# A nanobody interface on a DUF4911 protein

A methionine projecting from a helix lay at the centre of the site on the target, a DUF4911 domain-containing protein from Bacillota. A second helix and a tryptophan-bearing C-terminal tail extended the surface available to the nanobody binder. All structures and outcomes described here were predicted by computation, and none was measured experimentally.

Target sequence: MNLFISSKEYDYHTLVKVAEMAGLAGVVGFHQAGDDYLVTFPDSDKTEALIADYKGRLKDLENNIWSH

Starting nanobody: QVQLVESGGGVVQPGRSLRLSCAASGSTSSIALMGWYRQAPGKQRELVASIFVREGITNYADSVKGRFTISRDNSKNTMYLQMNSLKPEDTAVYYCYALGRSSSSSGIREAVDYWGQGTQVTVSS

Residues are numbered sequentially along each chain, without an antibody numbering scheme. In the starting model, binder residues L33, L47, S50, F52 and Y97 surrounded target M21. The CDR1 loop ran along target I65 and W66, CDR2 met the helix carrying target R57 and D60, and CDR3 reached the target's N-terminal region. Each mutant was made from, and compared with, the best design so far, called the baseline.

## The CDR3 edge and the CDR1 packing surface

The mutant I108T scored above the starting design and became the baseline. In CDR3, I108 had rested against target K8 and shared a backbone hydrogen bond with it, whereas the smaller, more polar threonine had no lasting partner. Binder R101 and R109 also lost hydrogen bonds to the target backbone. In exchange, binder L33 reached target V18, binder R101 settled against target L61, and binder N74 hydrogen-bonded to the backbone of target W66. Releasing this edge may have let the rest of the nanobody seat better.

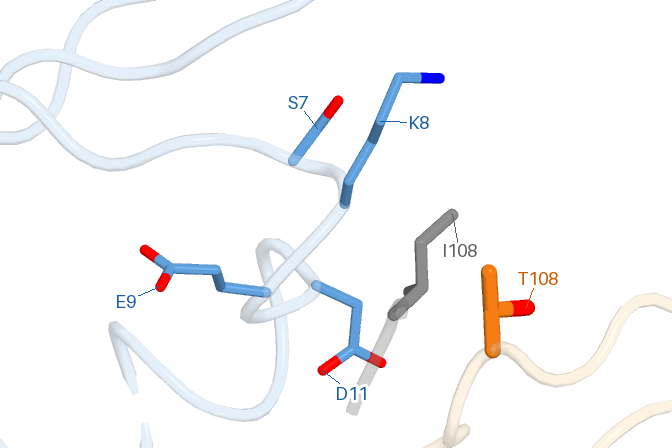
The I108T site, with the old side chain in gray, the new one in orange, and target S7, K8, E9 and D11 in blue. The close-ups each come from a single predicted structure, whose polar contacts are dashed; only those that persist from model to model count as bonds in the text.

G35P, at the end of CDR1, scored below the baseline and was discarded. Glycine had only grazed target M21, and proline packed against it. Nearby contacts were reshuffled, however, with binder L33, M34 and F52 losing target V18, I65 and A22, respectively. Proline adds bulk and removes a backbone hydrogen-bond donor, either of which could have disturbed this strand.

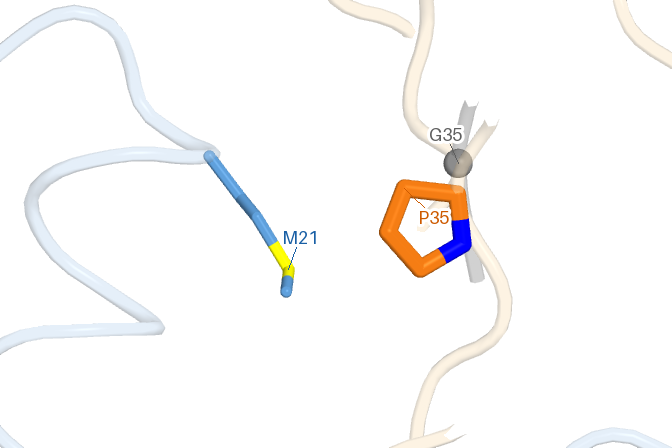
G35P beside target M21.

A32V scored above the baseline and was carried forward with I108T. Both alanine and valine at this CDR1 position lay against target L61, and no new partner appeared, while binder A111 lost a backbone hydrogen bond to target D11. The branched valine plausibly filled the space beside the leucine more completely.

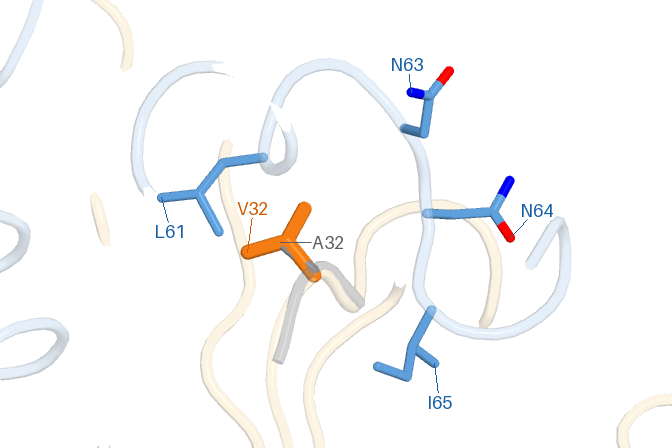
A32V with target L61, N63, N64 and I65.

## CDR2 against the second helix

V53N scored about level with the baseline, so valine stayed. It had contacted target D60, I65 and H68. Asparagine kept the I65 contact and formed hydrogen bonds to target S67 and the backbone of target N64, an apparently even exchange of nonpolar packing for polar interactions.

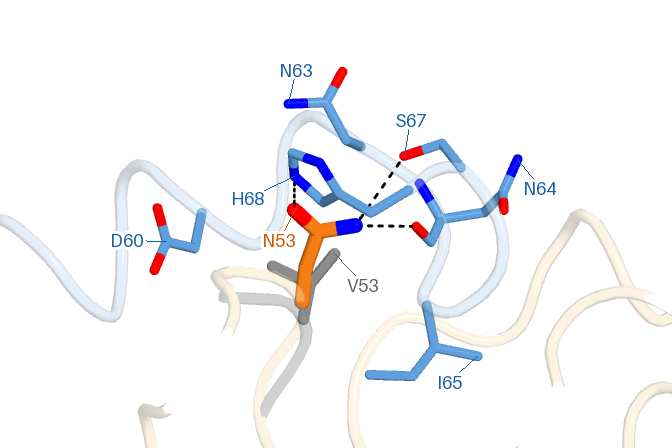
V53N among target D60, N64, I65, S67 and H68.

With R54E, the design scored far below the baseline, and the mutation was not adopted. Arginine had formed a salt bridge with target D60, and the mutant could not be placed reliably on the target. With the rest of the loop unchanged, turning that attraction into a meeting of negative charges was a likely cause.

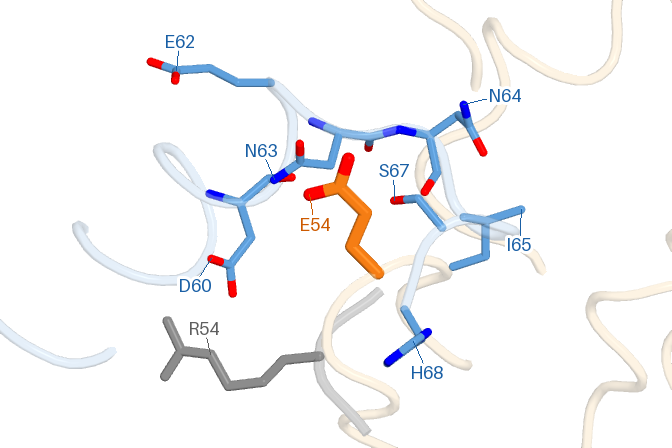
R54E laid onto the earlier design's pose, near target D60, E62 and N63.

F52G also scored far below the baseline and was set aside. The phenyl ring had spanned target M21, A22 and R57, linking the two helices, while glycine held no stable contact. Binder I57 and T58 gained contacts with target R57, but in this loop sequence they apparently could not make up for the ring.

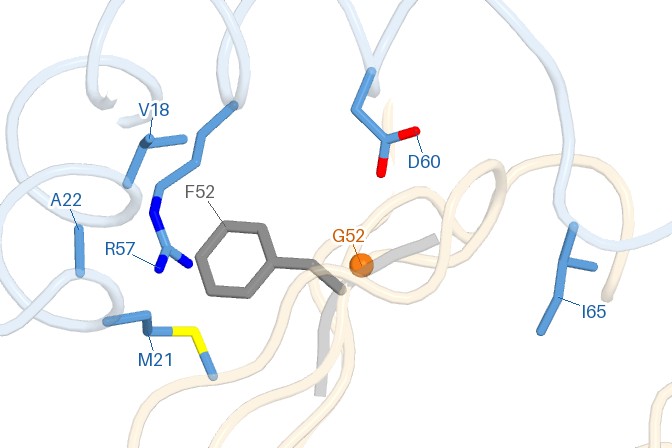
F52G with target M21, A22, R57 and D60.

The more conservative F52L likewise scored far below the baseline, which remained unchanged. No dependable model of the complex emerged to show what became of the ring's contacts. Hydrophobic character alone seemed insufficient to replace a flat aromatic group between the helices.

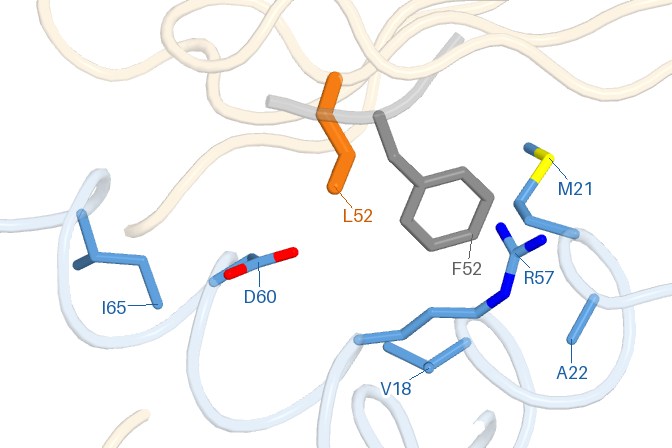
F52L with target V18, M21, A22 and R57.

## The CDR3 periphery and the length of CDR1

T108R scored much the same as the baseline and was not kept. Threonine had only brushed target S7 and K8, and arginine brushed S7 alone. With so little of this CDR3 position engaged, the added length and charge were probably accommodated in solvent.

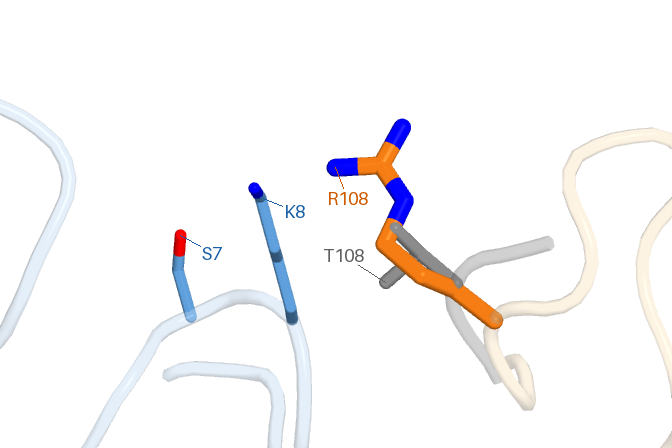
T108R near target S7 and K8.

V32W scored far below the baseline and was rejected. Like valine, tryptophan lay against target L61, and it added a hydrogen bond to that residue's backbone, while binder R109 gained contacts in the target's N-terminal region. Yet binder L33, F52 and V53 parted from target V18, A22 and H68, respectively. The large indole may have pushed these neighbours away, suggesting room for only a modest increase over alanine.

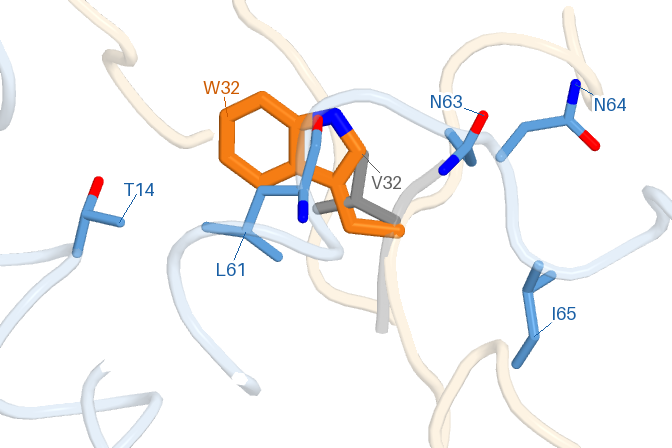
V32W with target T14, L61, N63 and I65.

G35V scored far below the baseline, so glycine was retained. Where glycine had just reached target M21, valine left the binding arrangement uncertain. Taken with G35P, this suggested that the tightly surrounded methionine left little space for a side chain at binder position 35.

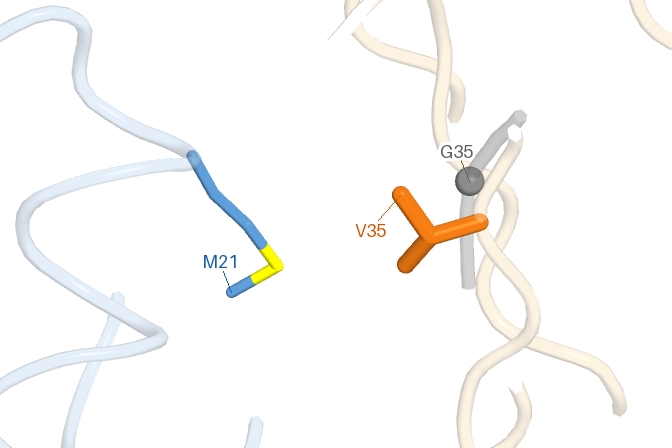
G35V next to target M21.

The S29L mutant scored far below the baseline and was dropped. Serine had made only glancing contact with target N64, and leucine did little more at target N64 and W66. The larger change lay nearby: binder T28 lost its backbone hydrogen bond to target W66, and binder I31 lost both backbone pairing and packing with target I65. Binder E55 also approached the like-charged target D60. The small, polar serine may therefore have supported the loop shape that holds the tail.

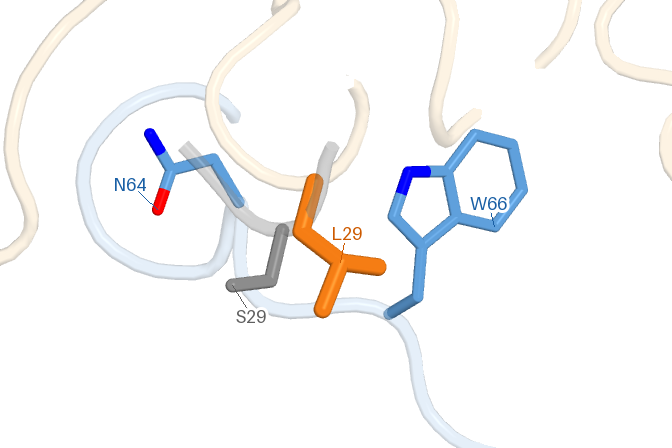
S29L near target N64 and W66.

L33F, too, scored far below the baseline and was not retained. Leucine had fitted against target V18 and M21, whereas the mutant gave no trustworthy placement. A rigid aromatic ring was probably too large for this patch of helix, although there were no reliable contacts to confirm it.

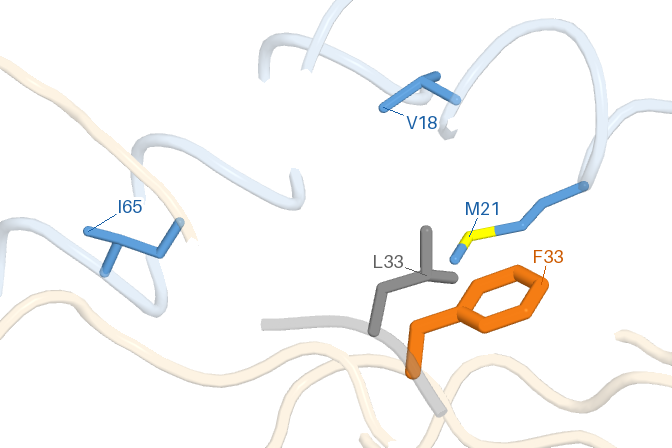
L33F with target V18, M21 and I65.

## CDR2 and its neighbouring loops

V53A scored on a par with the baseline, which stayed in place. Valine had packed against target D60, I65 and H68, while alanine met N63 and I65 and hydrogen-bonded to D60 through its backbone. Binder R54, I57 and N59 gained contacts, and binder F52 lost target A22. As with asparagine, the loop seemed able to find an equivalent arrangement.

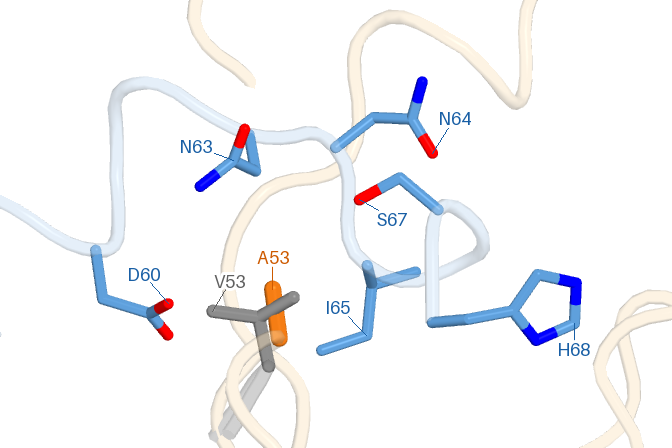
V53A among target D60, N63, I65 and H68.

The combination F52G+V53N+R54E scored above the baseline and replaced it. Individually, F52G and R54E had each scored far below the same baseline, and V53N had been neutral. Together they gave up the phenyl ring's packing and the salt bridge for a different set of interactions. The backbone of binder N53 hydrogen-bonded to target D60 and H68, and the residue packed against target N63 and H68. The backbone of binder E54 also bonded to target D60, although their negative charges remained close. Further along, binder I57 lay across target R57 and D60, and the backbone of binder T58 bonded to target R57.

Glycine may have freed the loop to adopt a conformation that paid off only when its neighbours also changed. No pair of these mutations was tested, so the gain belonged to the combination and did not show that glutamate itself was helpful.

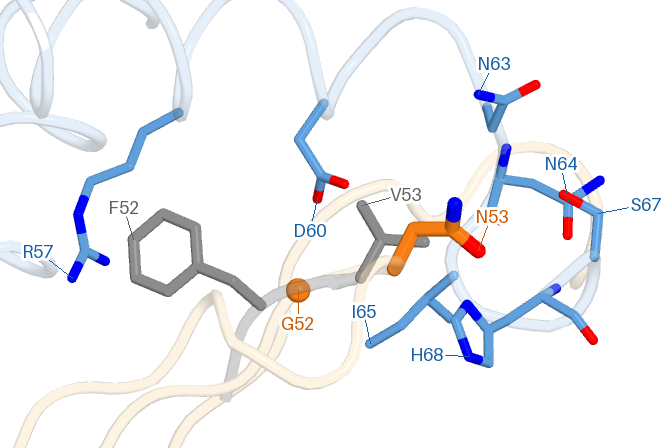
V53N and F52G with target R57, D60, N63 and H68.

V32G+I57V+N59T scored below this new baseline and was discarded. Glycine at binder position 32 barely reached target L61, where valine had packed, and the shorter binder V57 kept target R57 but lost D60. Binder T59 stayed against target A22, trading a hydrogen bond to the target M21 backbone for one to target R57. Binder L33 gained contacts on the second helix, while binder N53 and R101 lost some of theirs. Reduced hydrophobic packing was a plausible cause, but no single mutation could be blamed.

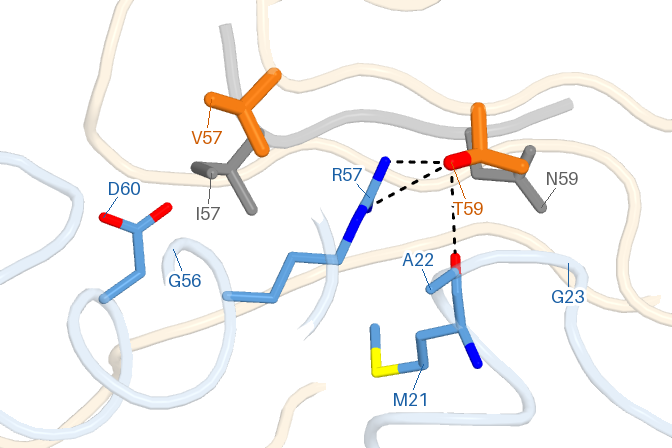
N59T and I57V with target M21, A22, R57 and D60.

T28S+I57L+R109Y scored about the same as the baseline and was not adopted. In CDR1, serine preserved the hydrogen bond to target W66, as might be expected for a bond made by the binder's backbone. In CDR2, leucine covered target R57 and D60 as isoleucine had. In CDR3, tyrosine reached target E9 where arginine had lacked a stable partner, while binder N53 lost its packing against target H68. These changes were either minor or offset one another.

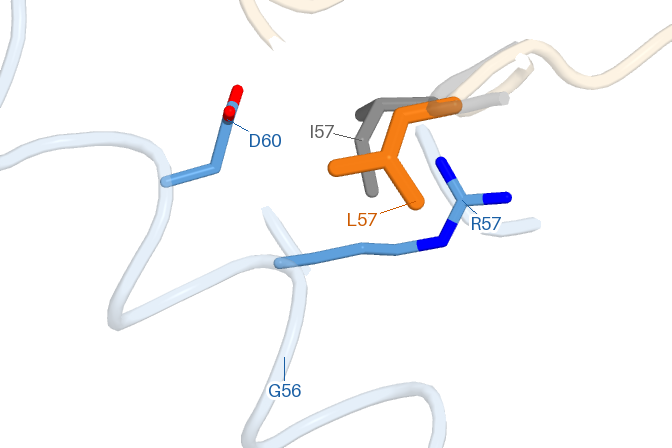
I57L with target G56, R57 and D60.

## The interface as a whole

The best design overall carried A32V+F52G+V53N+R54E+I108T. It scored far above the starting nanobody, and its interface was predicted with confidence.

Final nanobody: QVQLVESGGGVVQPGRSLRLSCAASGSTSSIVLMGWYRQAPGKQRELVASIGNEEGITNYADSVKGRFTISRDNSKNTMYLQMNSLKPEDTAVYYCYALGRSSSSSGTREAVDYWGQGTQVTVSS

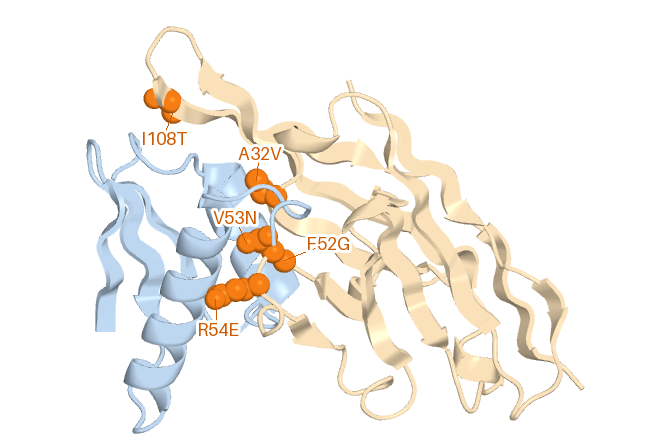
The final complex, with the target in pale blue, the binder in pale orange and the side chains that differ from the start as orange spheres.

The predictions favoured a binder that enclosed target M21 without crowding it, using binder L33, L47, S50 and Y97 with glycine at position 35. Hydrogen bonds from binder Y37 to target E20 and from binder D113 to target H13 lined the same helix, although neither position was varied. Target L61 was best matched by a compact hydrophobic residue, valine, at binder position 32. Target I65 and W66 were held by the backbones of binder T28 and I31, supported by binder M34, R72, N74 and N77.

At target R57 and D60, the predictions favoured treating CDR2 as a unit. Binder G52, N53 and E54 together did best, with backbone hydrogen bonds and isoleucine or leucine at position 57, while changing F52 or R54 alone was strongly disfavoured. Binder position 108 needed no firm contact and accepted polar threonine or arginine. The other changes to avoid, for predicted binding, lay in CDR1: leucine in place of S29, large aromatic rings at 32 or 33, and proline or valine at 35.